The target is a metal-binding protein from Archaea.

Target sequence: MHKEELIHLHTLMVQLKKYFEEERNGRFSKYDSLQISPVHIHRSKAEHKHAIFVLGTELAKTIARDDSPGIGRTSTRMEELADQNMPSSPSPKLEA

Starting nanobody, numbered sequentially along the chain: EVQLLESGGGEVQPGGSLRLSCAASGFTADLTFLSWYRQAPGKQREWVSTINEAIGTAYAESVKGRFTISRDNAKNTLYLQMSSLRAEDTAVYYCARLDIYLDSGGRVRLLDVWGQGTLVTVKP

All structures and effects on binding described here come from a prediction model, not from laboratory measurements.

## Histidine in place of Leu110

The first design changes Leu110, in the nanobody's CDR3 loop, which rests against Glu4 on a target helix. With histidine there, the nanobody is more likely to bind, by the model.

His110 lies against the target's His2 and Glu5 and hydrogen-bonds to Glu5, while the binder's Asp99 gains a hydrogen bond to target His8. A hydrogen-bond donor probably suits this acidic patch better than a hydrocarbon does. This design becomes the parent sequence for the next mutation.

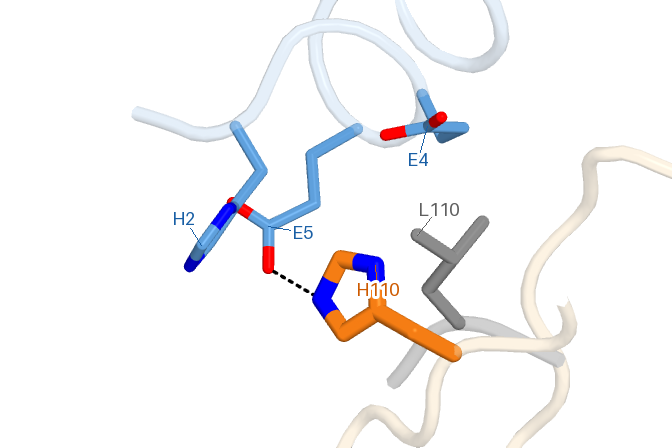
Histidine (orange) in place of Leu110 (gray), with target His2, Glu4 and Glu5 (blue) and the old binder laid onto the new pose. In every panel, a dashed line is a polar contact in that particular model; only those that persist from model to model count as bonds in the text.

## Isoleucine in place of Thr50

Thr50, in CDR2, touches Val39 and Ile41 in a target loop. Isoleucine keeps its branched shape but trades the hydroxyl for an ethyl group. The mutation is predicted to destabilize the complex severely.

The model finds no reliable placement for the nanobody, so there are no new contacts to read. Either the added bulk or the lost hydroxyl could be responsible.

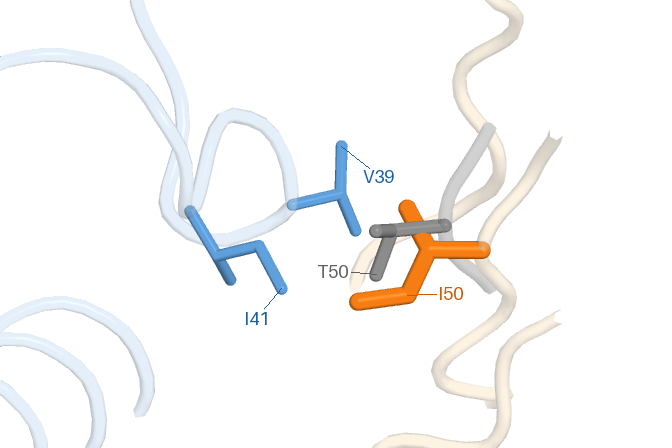
Isoleucine in place of Thr50, with target Val39 and Ile41.

## Glycine in place of Ser35

Ser35, in CDR1, only grazes the target's Ile41, and glycine removes its side chain altogether. By the model, this design is far less likely to bind than the parent sequence.

No trustworthy complex emerges, which the loss of so faint a contact does not explain. Serine may instead support the nanobody's own structure, where glycine would add flexibility.

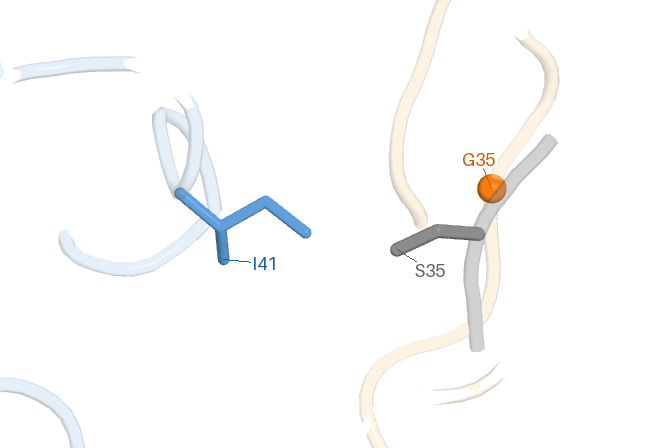
Glycine in place of Ser35, beside target Ile41.

## Isoleucine in place of Phe33

Phe33 of CDR1 spans two parts of the target: Ile7, His8 and Thr11 on the helix, and Pro38 and Val39 in the loop. Isoleucine here makes binding much less likely, by the model.

The prediction no longer settles on a bound arrangement. Isoleucine is also hydrophobic, but it probably lacks the reach and flat face that let the ring cover helix and loop together.

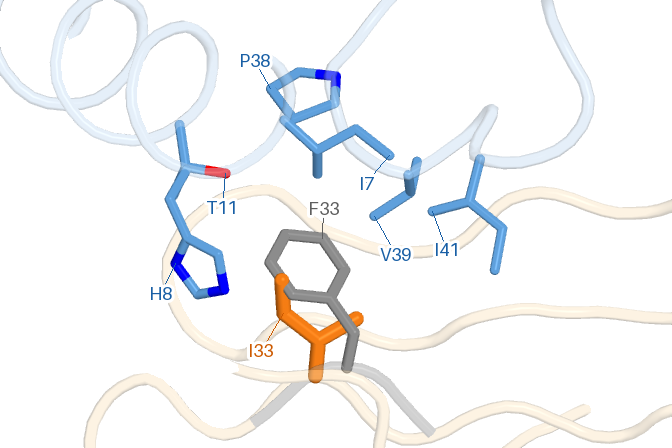
Isoleucine in place of Phe33, among target Ile7, His8, Thr11, Pro38, Val39 and Ile41.

## Aspartate in place of His110

In the parent sequence, His110 touches target His2 and hydrogen-bonds to target Glu5. Aspartate at this CDR3 position is predicted to destabilize the complex.

Asp110 sits against the target's Glu4, and the binder's Asp112 ends up near that glutamate too. The hydrogen bond from binder Asp99 to target His8 disappears. Repulsion among the negative charges is the likely cost, and His110 stays.

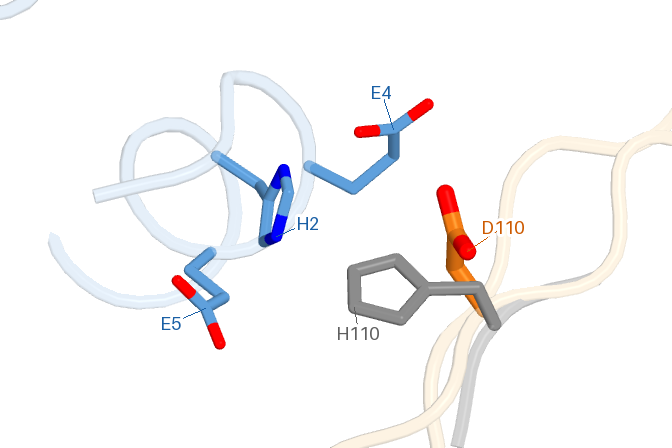
Aspartate in place of His110, with target His2, Glu4 and Glu5.

## Valine in place of Asn52

Asn52, in CDR2, makes only glancing contact with target Val39. With nonpolar valine there, the design is less likely to bind, by the model.

Val52 does pack against Val39, but the binder's Phe33 shifts its contact from that residue to target Ile41, and binder Asp99 loses its hydrogen bond to target His8. The new contact may come at the expense of a better arrangement around it.

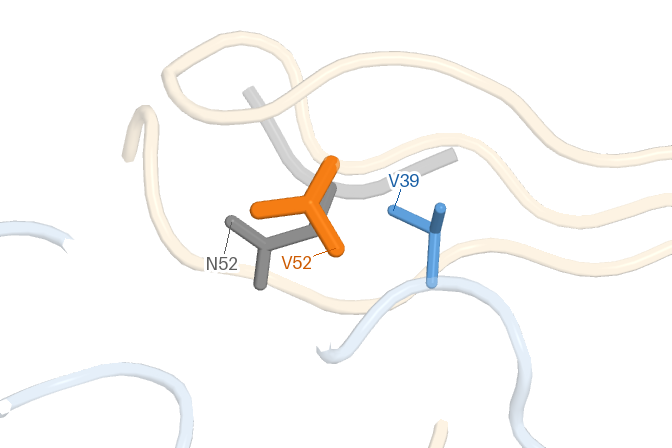
Valine in place of Asn52, beside target Val39.

## Tyrosine in place of Leu98

Leu98, in CDR3, scarcely reaches the target's Glu4 and Ile41. The longer, aromatic tyrosine is predicted to stabilize the complex.

Tyr98 settles against target Ile7 and Ile41. The binder's Leu31 picks up target His8 and Thr11, and its Phe33 reaches Ile41, while its Tyr37, Trp47 and Thr50 let go of that residue. The ring probably fills a hydrophobic space between helix and loop that leucine leaves open. Tyr98 joins His110 in the parent sequence.

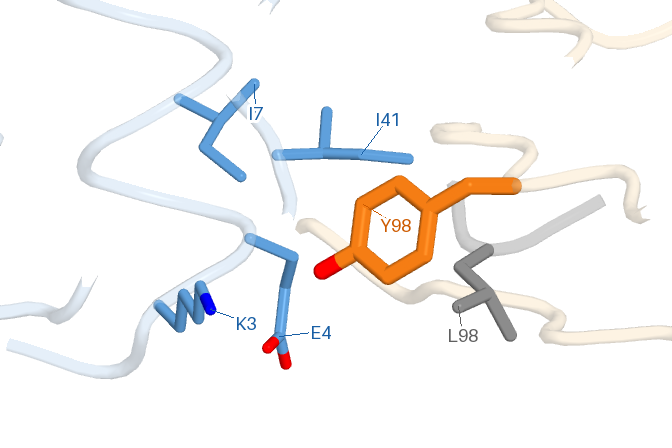
Tyrosine in place of Leu98, with target Lys3, Glu4, Ile7 and Ile41.

## Leucine in place of Val108

Val108 of CDR3 lies against target Glu4, Glu5 and His8, and leucine adds one carbon. By the model, the design is about as likely to bind as the parent sequence.

Leu108 keeps the contacts with Glu5 and His8 but not Glu4. The position seems to tolerate a small change in hydrophobic shape. The parent sequence keeps valine.

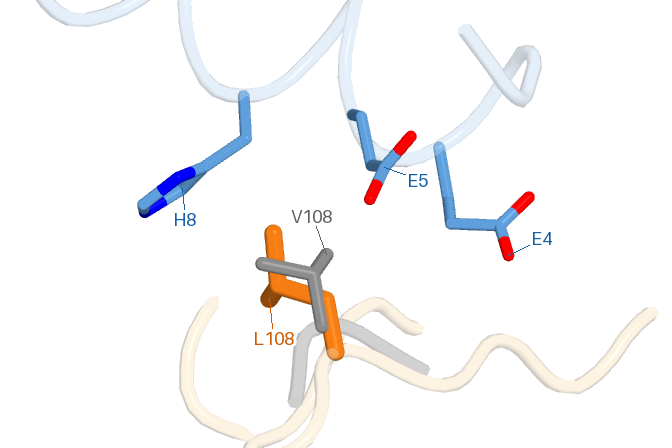
Leucine in place of Val108, with target Glu4, Glu5 and His8.

## Arginine in place of Ile55

Ile55, in CDR2, nestles among the target's Thr11, Val14, Pro38 and Val39, and its backbone hydrogen-bonds to target Lys18. Arginine is predicted to destabilize the complex.

Arg55 makes no lasting contact with the target. The hydrogen bonds from binder Thr50 and Ala54 to target Val39 and Lys18 also go. A long, charged side chain is probably a poor match for this largely nonpolar patch.

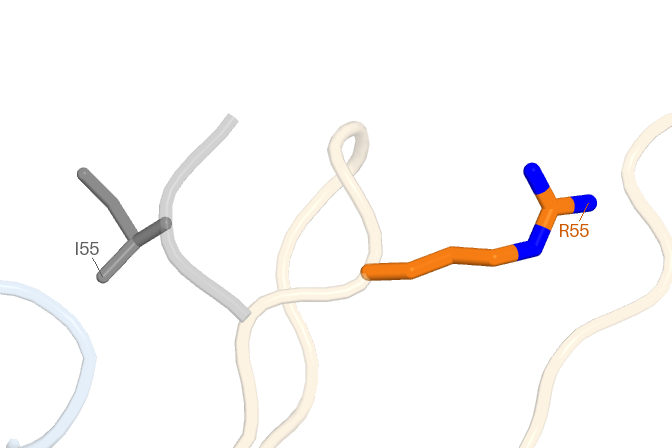
Arginine in place of Ile55, with the old binder laid onto the new pose and no target residue near enough to draw.

## Arginine in place of Tyr98

The binder's Tyr98 rests on target Ile7 and Ile41, with the acidic Glu4 nearby. Putting a positively charged arginine here leaves the design less likely to bind, by the model.

Arg98 forms a salt bridge with Glu4 but gives up both isoleucines, and binder Leu31 comes away from target His8 and Thr11. The charge pair apparently does not repay the lost hydrophobic packing.

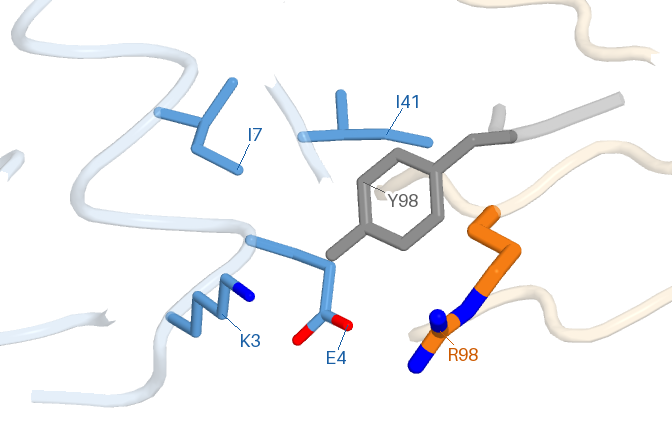
Arginine in place of Tyr98, with target Lys3, Glu4, Ile7 and Ile41.

## Arginine in place of Ile100

Ile100, in CDR3, sits on the target helix against Glu4, Ile7 and His8. The model predicts that arginine strongly destabilizes the complex.

Of those partners, Arg100 keeps only Glu4, and the binder's Leu31 loses its hold on the helix. Despite the nearby negative charge, this spot seems to need a compact hydrophobic side chain that can lie against Ile7.

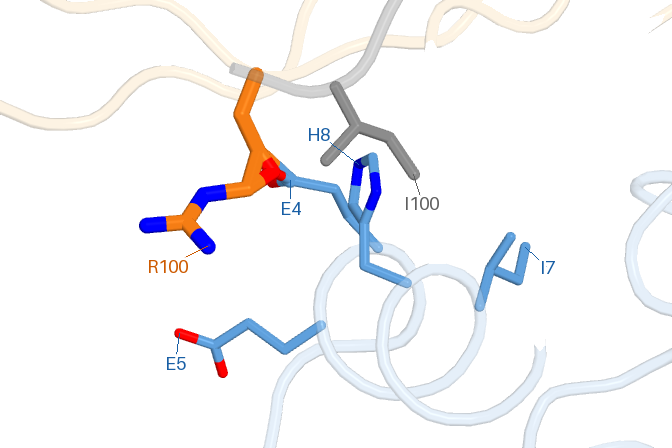
Arginine in place of Ile100, with target Glu4, Glu5, Ile7 and His8.

## Isoleucine in place of Thr50, alongside Tyr98

This mutation returns in a parent sequence that now carries Tyr98. Here the binder's Thr50 touches target Val39 and hydrogen-bonds to its backbone. With isoleucine, binding is again far less likely, by the model.

This time there is a complex to inspect. Ile50 contacts target Val39 and Ile41 but has no hydroxyl for the hydrogen bond, and binder Ile55 slips off target Val14. Both attempts suggest that the site favors threonine's small size and polar tip.

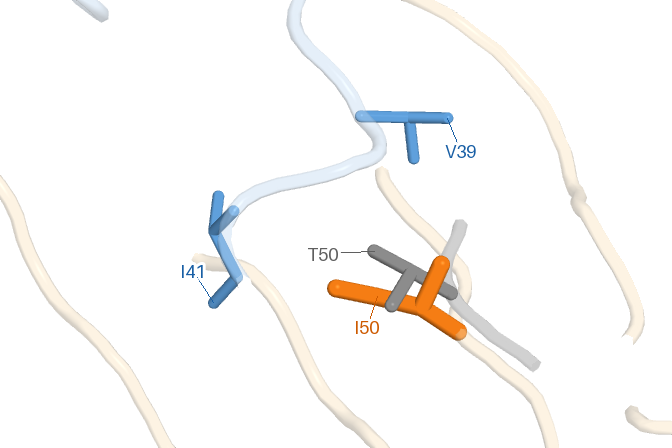
Isoleucine in place of Thr50, next to target Val39 and Ile41.

## Lysine in place of Ile100

Lysine offers a slimmer positive side chain than arginine where the binder's Ile100 meets target Glu4, Ile7 and His8. It too is predicted to destabilize the complex greatly.

Lys100 lies against target Glu4 and Glu5 without forming a salt bridge, leaving Ile7 and His8 behind. Binder Leu31 again parts from the helix. Lost nonpolar packing is the likely explanation.

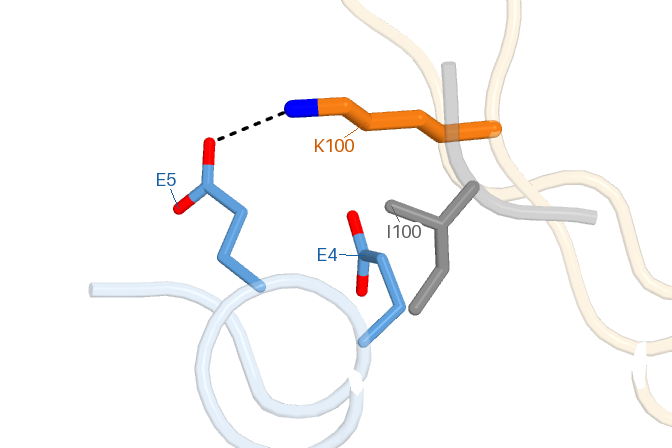
Lysine in place of Ile100, with target Glu4 and Glu5 and the old binder laid onto the new pose.

## Aspartate in place of Ile100

Aspartate brings a short side chain and a negative charge to the same CDR3 site, where isoleucine touches target Glu4, Ile7 and His8. By the model, this design is much less likely to bind.

Asp100 hydrogen-bonds to His8 but loses Glu4 and Ile7, and the helix contacts of binder Leu31 vanish. All three charged replacements lose Ile7, which suggests that hydrophobic fit matters here more than charge of either sign.

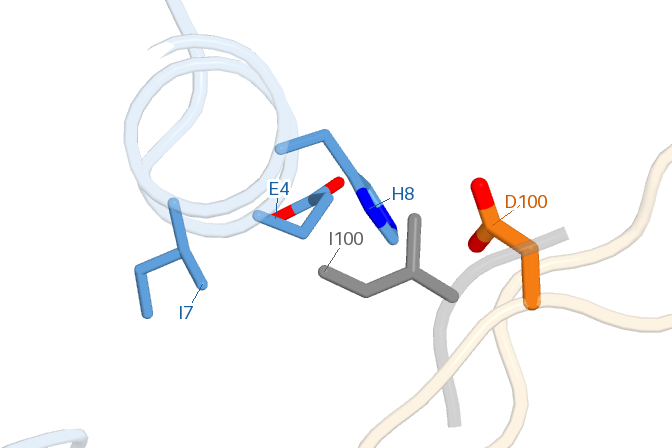
Aspartate in place of Ile100, with target Glu4, Ile7 and His8.

## Tryptophan in place of Tyr98

Tryptophan enlarges the aromatic side chain that CDR3 sets against target Ile7 and Ile41. The prediction is a sharply destabilized complex.

Trp98 keeps both isoleucines and adds target Lys3 and Glu4. However, binder Leu31 loses target His8 and Thr11, and the framework's Trp47 loses target His40. The larger ring may tilt the nanobody, gaining local contact while spoiling the wider fit. Tyr98 stays.

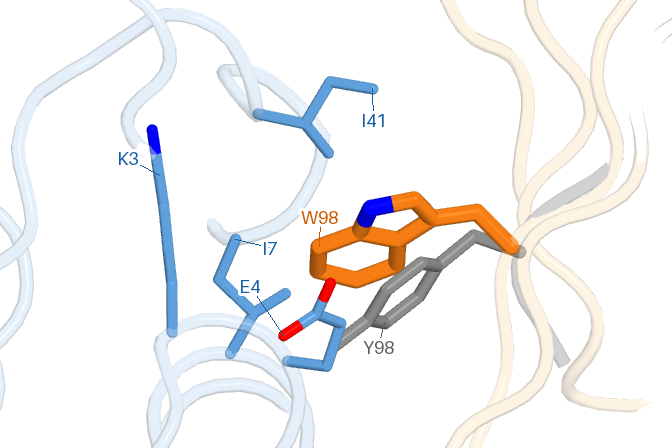
Tryptophan in place of Tyr98, with target Lys3, Glu4, Ile7 and Ile41 and the old binder laid onto the new pose.

## Asparagine in place of Leu31

Leu31, in CDR1, leans on the target's His8 and Thr11. Asparagine is similar in size but ends in an amide. The design is more likely to bind, by the model.

Asn31 stays against His8 and hydrogen-bonds to both His8 and Thr11, with no contacts changing elsewhere. The amide probably suits these polar partners because it can both donate and accept hydrogen bonds. Asn31 enters the parent sequence.

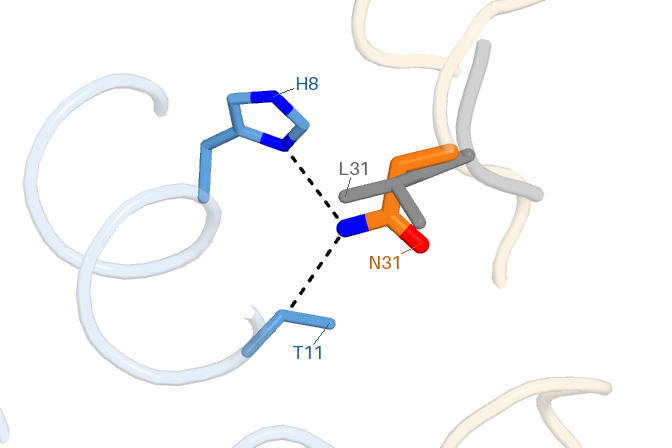
Asparagine in place of Leu31, with target His8 and Thr11.

## Isoleucine in place of His110

In the current parent sequence, His110 touches and hydrogen-bonds to target Glu4. Isoleucine is predicted to destabilize the complex by a wide margin.

Ile110 still touches Glu4, but the hydrogen bond is gone. The binder's Asn31 also loses its packing against target His8 and its hydrogen bond to target Thr11. As with the original leucine, a hydrocarbon seems to serve this acidic patch poorly, so histidine remains.

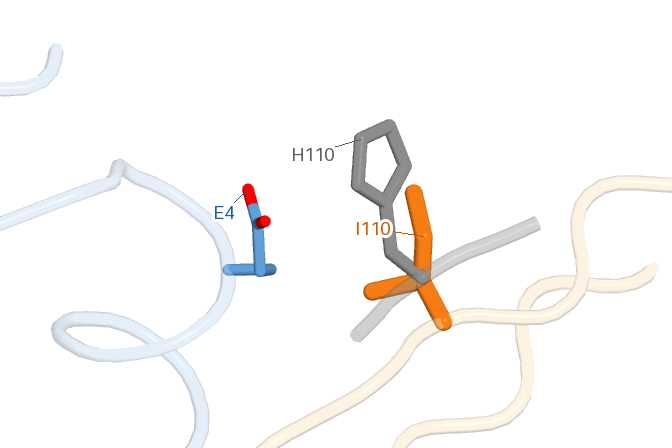
Isoleucine in place of His110, beside target Glu4.

## What the predictions favor

The best design of the series carries asparagine in place of Leu31, tyrosine in place of Leu98 and histidine in place of Leu110. By the model, it is far more likely to bind than the starting nanobody, and its interface is predicted with confidence.

Final sequence: EVQLLESGGGEVQPGGSLRLSCAASGFTADNTFLSWYRQAPGKQREWVSTINEAIGTAYAESVKGRFTISRDNAKNTLYLQMSSLRAEDTAVYYCARYDIYLDSGGRVRHLDVWGQGTLVTVKP

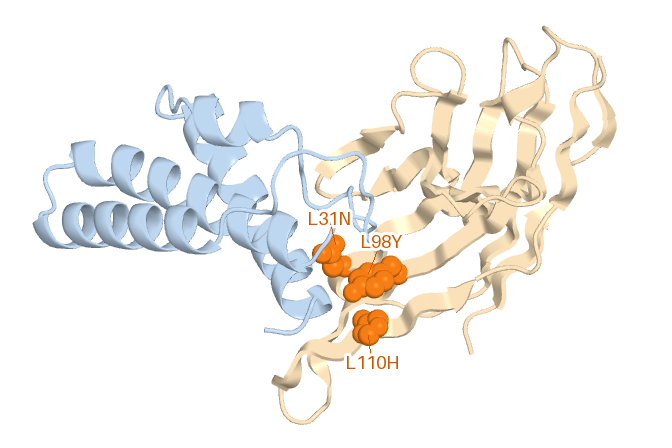
The whole final complex, with the target pale blue, the binder pale orange and the side chains that differ from the start as orange spheres.

The predictions favor a binder with a hydrophobic center spanning the target's helix and loop. The binder's Phe33 and Tyr98 bridge the two with aromatic rings, and tyrosine fits position 98 better than leucine, arginine or tryptophan. Binder positions 55 and 100 favor compact nonpolar side chains, with Ile55 against target Val14, Pro38 and Val39, and Ile100 against target Ile7.

Around that center, the model prefers hydrogen-bonding side chains: binder Asn31 for target His8 and Thr11, Thr50 for the backbone of target Val39, and His110 for the target's Glu4 or Glu5. The binder's Ser35 and Asn52 fare better than their tested replacements despite making little contact, while position 108 accepts valine or leucine.

The predictions argue against arginine at binder positions 55 and 98, either charge at 100, an acid or a hydrocarbon at 110, and extra bulk at 50 or beyond tyrosine at 98. In these designs, a new salt bridge or added contact tends not to improve predicted binding when it displaces the packing around it.